The target is a PH domain-containing protein from Flavonifractor.

Target sequence: MAEAFRPLRTAQDMYDYCKTFQMGTGTFKSWSVKHLSVIEDEVKPNEYILTVFIGICNGFNSAYAITSERIIIAQKNLIGSKVRSISLKFINDISLRKDLLHGYIQVDTMKEQFTVSVLRNCADNIYECIHTALKMAEELSSTKNQTIAAPSAADEIAKFKQLLDNGAITQDEFDAKKRQLLGI

Starting nanobody, numbered sequentially along the chain: QVQLVESGGGPVEAGGSLRLSCAASGRTSRILYLAWFRQAPGKEREFLSVLNVGGSSASIADSVKGRFTMSRDPAKITVYLQMNGLKPEDTAVYYCAAYRLVLDSGGNIVQGFVDWGQGTQVTVSS

All structures and binding outcomes here come from prediction, not measurement.

The first trial makes L32F in CDR1, where the binder's Leu32 rests against target Thr132 and Met136. If tested, it should come out ahead of the starting nanobody. Phe32 trades Met136 for Cys129 and Ala133 while keeping Thr132, and its broad ring probably covers this helical surface better. The mutant becomes the working design.

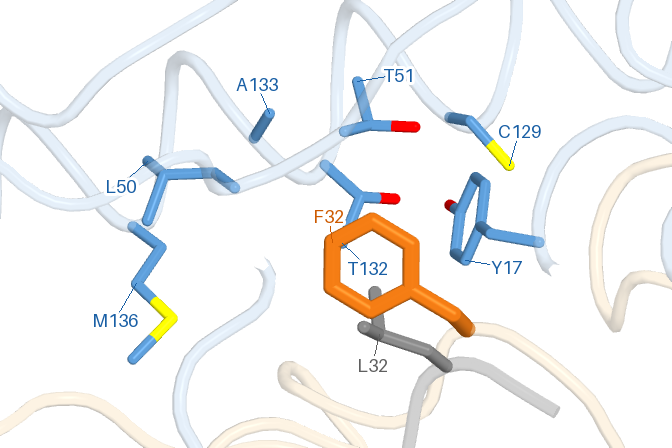
L32F near target Cys129, Thr132, Ala133 and Met136, with the old side chain gray, the new one orange and the target's residues blue. Throughout, dashed lines are the polar contacts of just the one model drawn; the discussion ignores those that don't recur across predictions.

F32L/D104T reverses that mutation and replaces the binder's Asp104, which has no steady target contact. The pair presumably makes the binder inferior to the working design. The binder shifts, Leu32 holds only target Thr132, and Thr104 finds no lasting partner. Given the first trial, losing the ring is the likelier cause, and Phe32 stays.

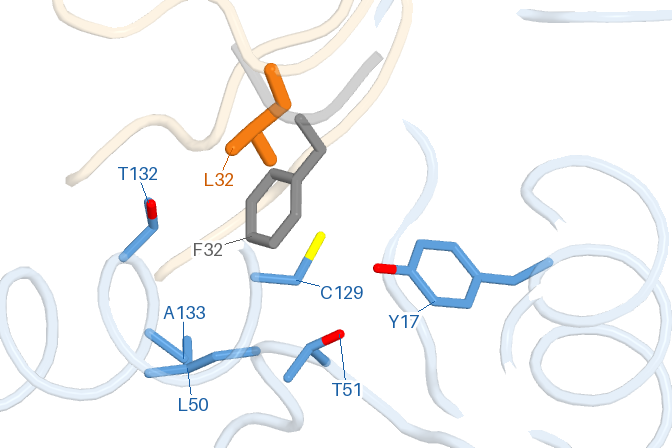
F32L near target Cys129, Thr132 and Ala133.

Y33F removes the hydroxyl from a CDR1 tyrosine that hydrogen-bonds to target Tyr17 and lies against Tyr17, Phe21 and Cys129. For this binder, predicted association is favored over the working design. The pose adjusts, and Phe33 keeps the same neighbors without the hydrogen bond. In such hydrophobic surroundings, the bond may not repay the cost of stripping water from the hydroxyl. Y33F is carried forward.

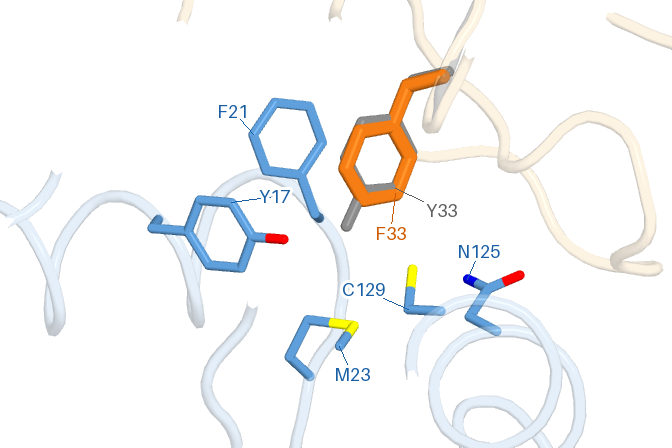
Y33F among target Tyr17, Phe21 and Cys129.

S57T/I109M changes a CDR2 serine bonded to the backbone of target Asn121 and a CDR3 isoleucine touching Tyr48 and Leu140. If tested, it should fall far behind the working design. Both replacements keep those contacts, but the binder moves and its Asn108 leaves target Tyr48. Altered loop packing may be responsible, though the mutations cannot be judged separately. Neither is kept.

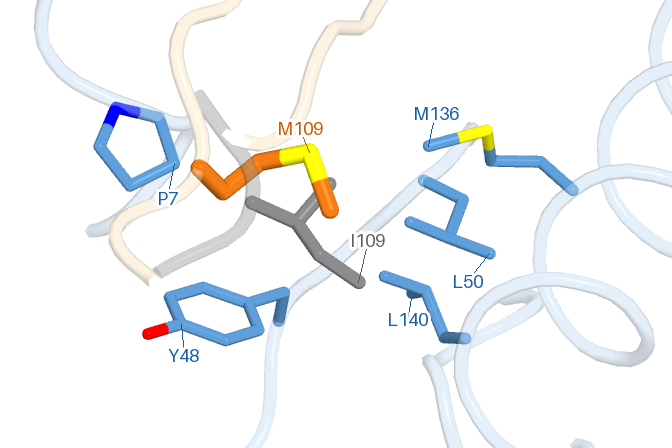
I109M near target Tyr48 and Leu140, with the old binder laid onto the new pose.

V110N puts an amide in CDR3 where valine meets target Phe5, Arg6 and Pro7. It presumably leaves the binder on par with the working design, which stays unchanged. In a shifted pose, Asn110 retains Phe5 and Arg6, and the binder's Val102 also reaches Phe5, perhaps offsetting the loss of Pro7.

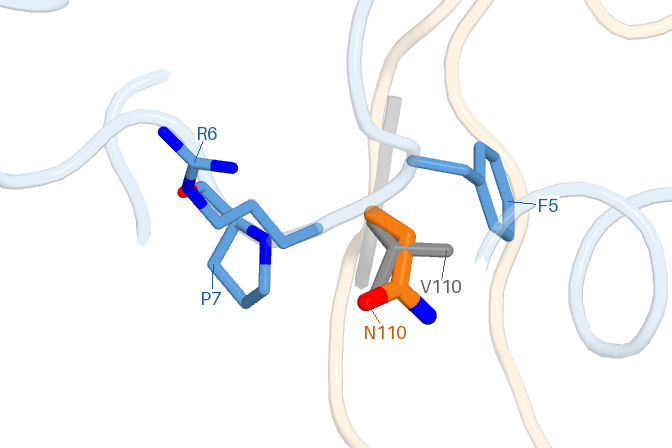
V110N beside target Phe5, Arg6 and Pro7, with the old binder laid onto the new pose.

S56K replaces a CDR2 serine hydrogen-bonded to target Asp124. Modelled association is about level with the working design. Lys56 loses the bond and approaches the like charge of target Lys98, apparently at little cost, perhaps because water screens the charges. Ser56 remains.

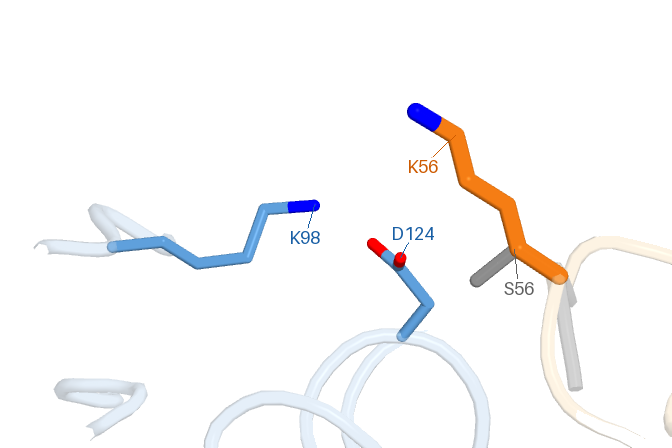
S56K near target Lys98 and Asp124.

I109E introduces a charge where the binder's isoleucine touches target Tyr48 and Leu140. In a test, it should trail the working design by a wide margin. Glu109 keeps only Tyr48, and as the pose changes, the binder's Asn108 and Leu101 lose Tyr48 and Leu50, respectively. A carboxylate probably suits this hydrophobic patch poorly, and it is rejected.

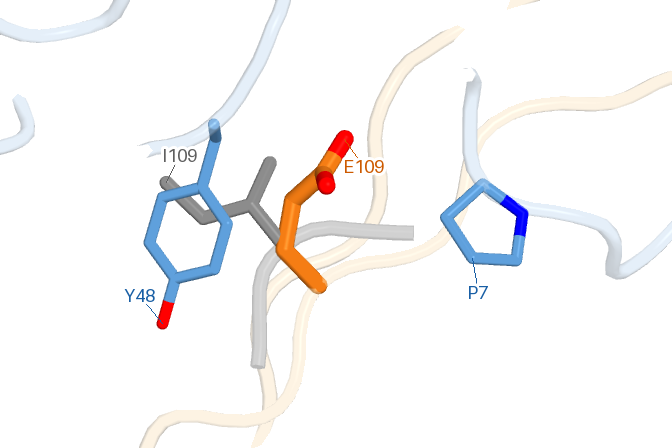
I109E near target Pro7 and Tyr48, with the old binder laid onto the new pose.

Y99M replaces a CDR3 ring lying against target Tyr17 and Phe21. This presumably makes the binder far inferior to the working design. Met99 only grazes Phe21, and the shifted binder loses contacts with target Cys129, Leu50 and Tyr48. A flexible chain seems unable to replace the flat face that seats the binder, so Tyr99 stays.

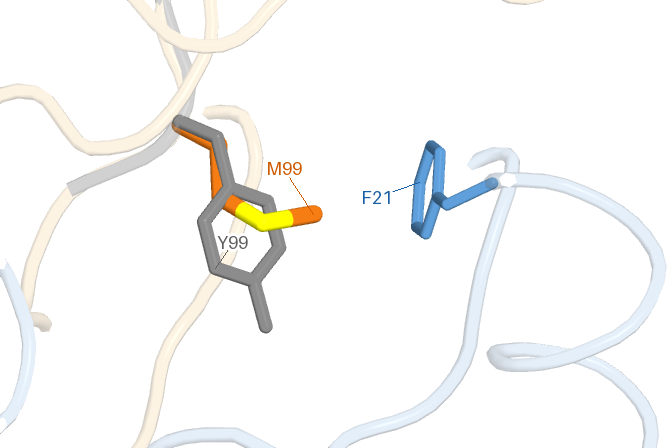
Y99M near target Phe21, with the old binder laid onto the new pose.

F32N exchanges the binder's ring on target Cys129, Thr132 and Ala133 for a small amide. Predicted association is disfavored relative to the working design. The pose moves, and Asn32 reaches only Thr132. Since leucine also falls short, size and shape probably matter beyond hydrophobicity alone. Phe32 is retained.

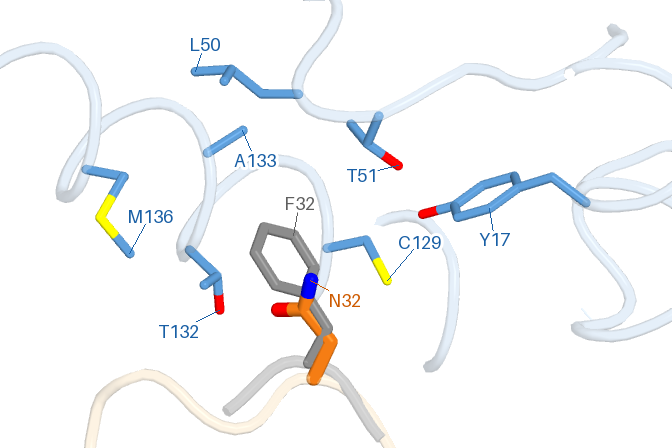
F32N near target Cys129, Thr132 and Ala133.

G107R adds a long, charged side chain to a CDR3 glycine that just brushes target Tyr48. If tested, it should come out well behind the working design. Arg107 forms a backbone hydrogen bond to Tyr48, but the binder repositions, its Asn108 losing Tyr48 and its Val110 losing Phe5. The loop may need glycine's small size or backbone freedom, and the mutation is dropped.

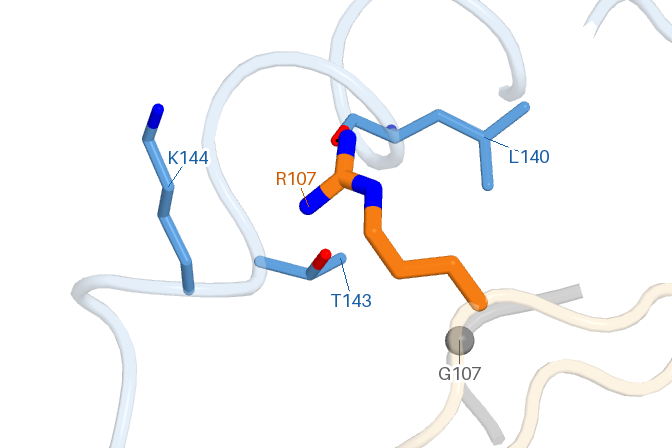
G107R near target Leu140, Thr143 and Lys144, with the old binder laid onto the new pose.

L101F/N108A alters two CDR3 residues: a leucine against target Leu50 and Met136, and an asparagine that touches and hydrogen-bonds to Tyr48. The combination is predicted to bind less well than the working design. Phe101 keeps both neighbors, while Ala108 touches Tyr48 without bonding to it. Either the missing bond or the added bulk could be responsible, and both mutations are discarded.

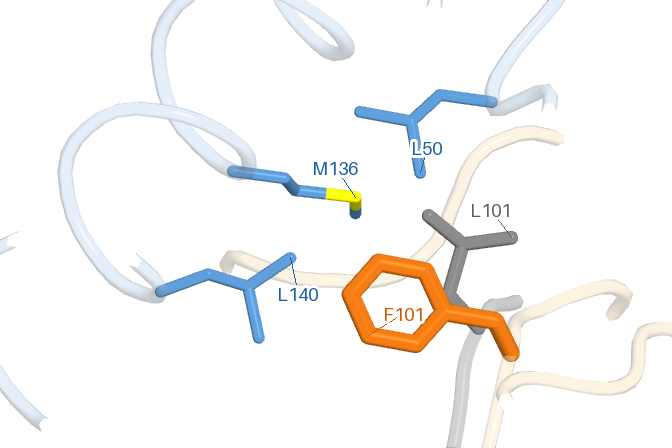
L101F near target Leu50, Met136 and Leu140.

I109L moves only a methyl branch on the binder residue touching target Tyr48 and Leu140. Computed association is strongly disfavored relative to the working design. The pose shifts, Leu109 loses Leu140, and the binder's Asn108 again parts from Tyr48. With leucine and glutamate both faring poorly, isoleucine's particular shape, branched close to the backbone, appears important. Ile109 stays.

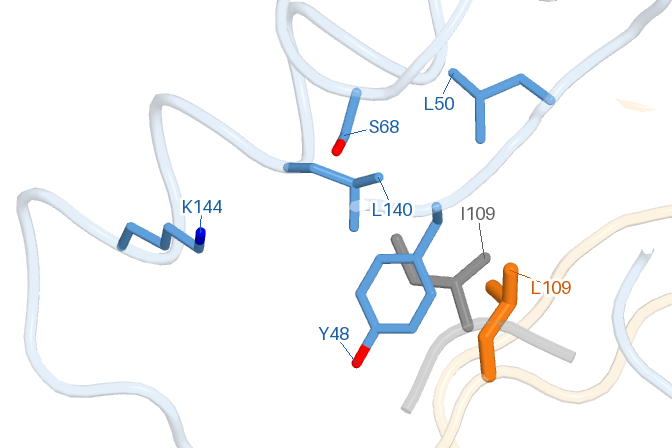
I109L near target Tyr48, Leu50 and Leu140.

S59D places a carboxylate in CDR2 where serine touches target Gln22. If tested, it should rank far below the working design, so it is not adopted. Asp59 still touches Gln22, though the binder shifts. The contacts do not explain so large a penalty, but partial burial of the charge is one possibility.

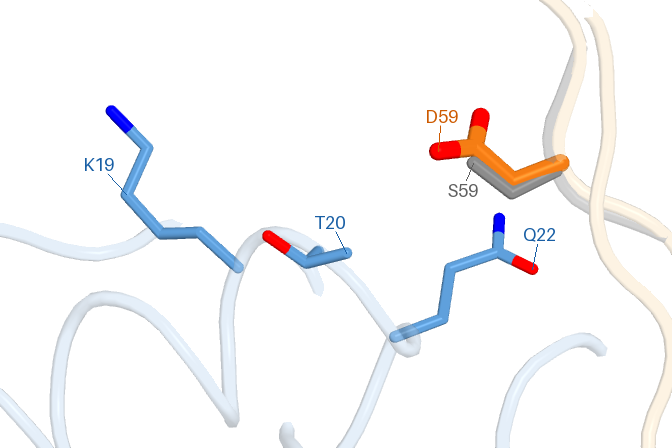
S59D near target Lys19, Thr20 and Gln22, with the old binder laid onto the new pose.

R30I/G54R replaces a CDR1 arginine that touches target Met136 and forms a salt bridge with Glu139, along with a CDR2 glycine that hardly reaches Glu128. The pair presumably makes the binder superior to the working design. Ile30 keeps Met136, and the binder's Arg27 takes over the bridge to Glu139. Arg54 lies along target Glu128, pairs with its charge and hydrogen-bonds to Thr132. Gaining one salt bridge while preserving another plausibly helps, although neither mutation is tried alone. Both enter the working design.

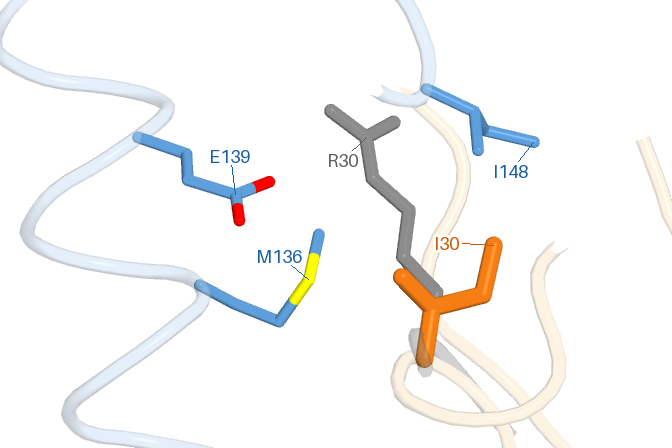
R30I near target Met136, Glu139 and Ile148.

S57F puts a ring where the binder's serine hydrogen-bonds to target Gln22 and the backbone of Asn121. Predicted association is less favorable than for the working design. Phe57 lies against Gln22 and Asn125 but makes neither bond, and the binder's Val50 loses target Thr20. This polar site seems to reward a hydroxyl more than bulk, and Ser57 remains.

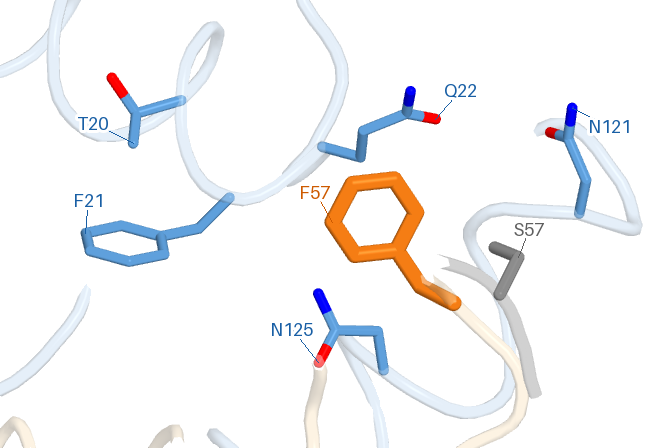
S57F near target Gln22, Asn121 and Asn125.

G107K returns to the CDR3 glycine at the edge of target Tyr48. In a test, it should finish far behind the working design. Lys107 scarcely touches Tyr48, and in the altered pose the binder's Arg54 loses its bonds to Glu128 and Thr132. As with arginine, a long cationic residue here seems to unsettle the wider interface. Gly107 is kept.

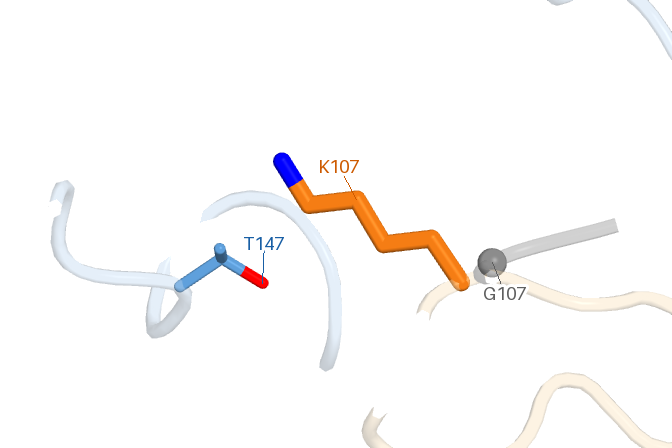
G107K near target Thr147.

I31Y/V114T changes a CDR1 isoleucine in faint contact with target Thr132 and a CDR3 valine resting on Phe5. It presumably leaves the binder much inferior to the working design. Tyr31 finds no steady partner, Thr114 barely meets Phe5, and the shifted binder loses its salt bridge to Glu139. A hydroxyl facing Phe5 may be unwelcome, but the added ring could equally be the cause. Neither is adopted.

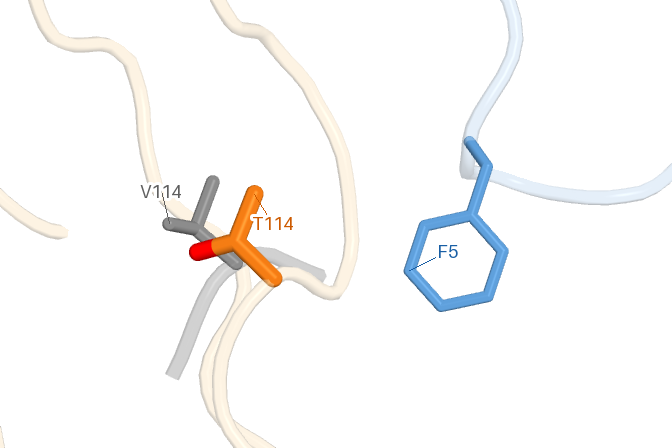
V114T beside target Phe5.

The best design overall carries R30I/L32F/Y33F/G54R. It is predicted to bind far better than the starting nanobody, with a confidently modelled interface.

Final sequence: QVQLVESGGGPVEAGGSLRLSCAASGRTSIIFFLAWFRQAPGKEREFLSVLNVRGSSASIADSVKGRFTMSRDPAKITVYLQMNGLKPEDTAVYYCAAYRLVLDSGGNIVQGFVDWGQGTQVTVSS

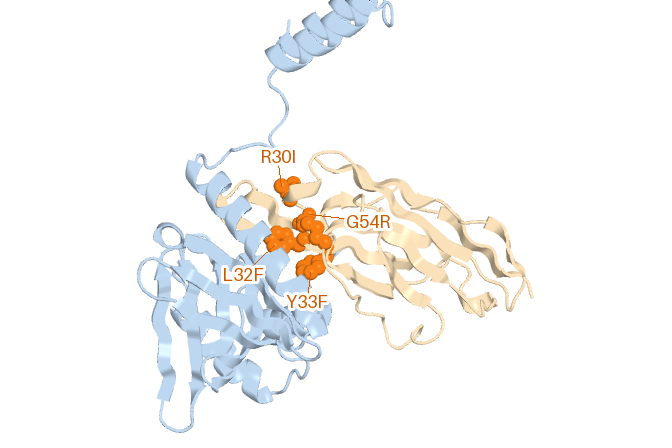
The final complex, with the target pale blue, the binder pale orange and the mutated side chains as orange spheres.

Against this target, the predictions favor an aromatic center: binder Phe32 over target Cys129, Thr132 and Ala133, with Phe33 and Tyr99 against Tyr17 and Phe21. In CDR3 they favor Ile109 against target Tyr48, Leu50 and Leu140, preceded by Gly107 and by an Asn108 whose hydrogen bond to Tyr48 disappears in several of the poorest variants. Around these, the preferred design has serines at binder positions 57 and 59, Ile30 on target Met136, and Arg27 and Arg54 paired with target Glu139 and Glu128. Binder positions 56 and 110 tolerate the mutations tried. The predictions argue against smaller side chains at 32, losing the ring at 99, a ring at 57, a negative charge at 59 or 109, long basic residues at 107, and even the modest change to leucine at 109.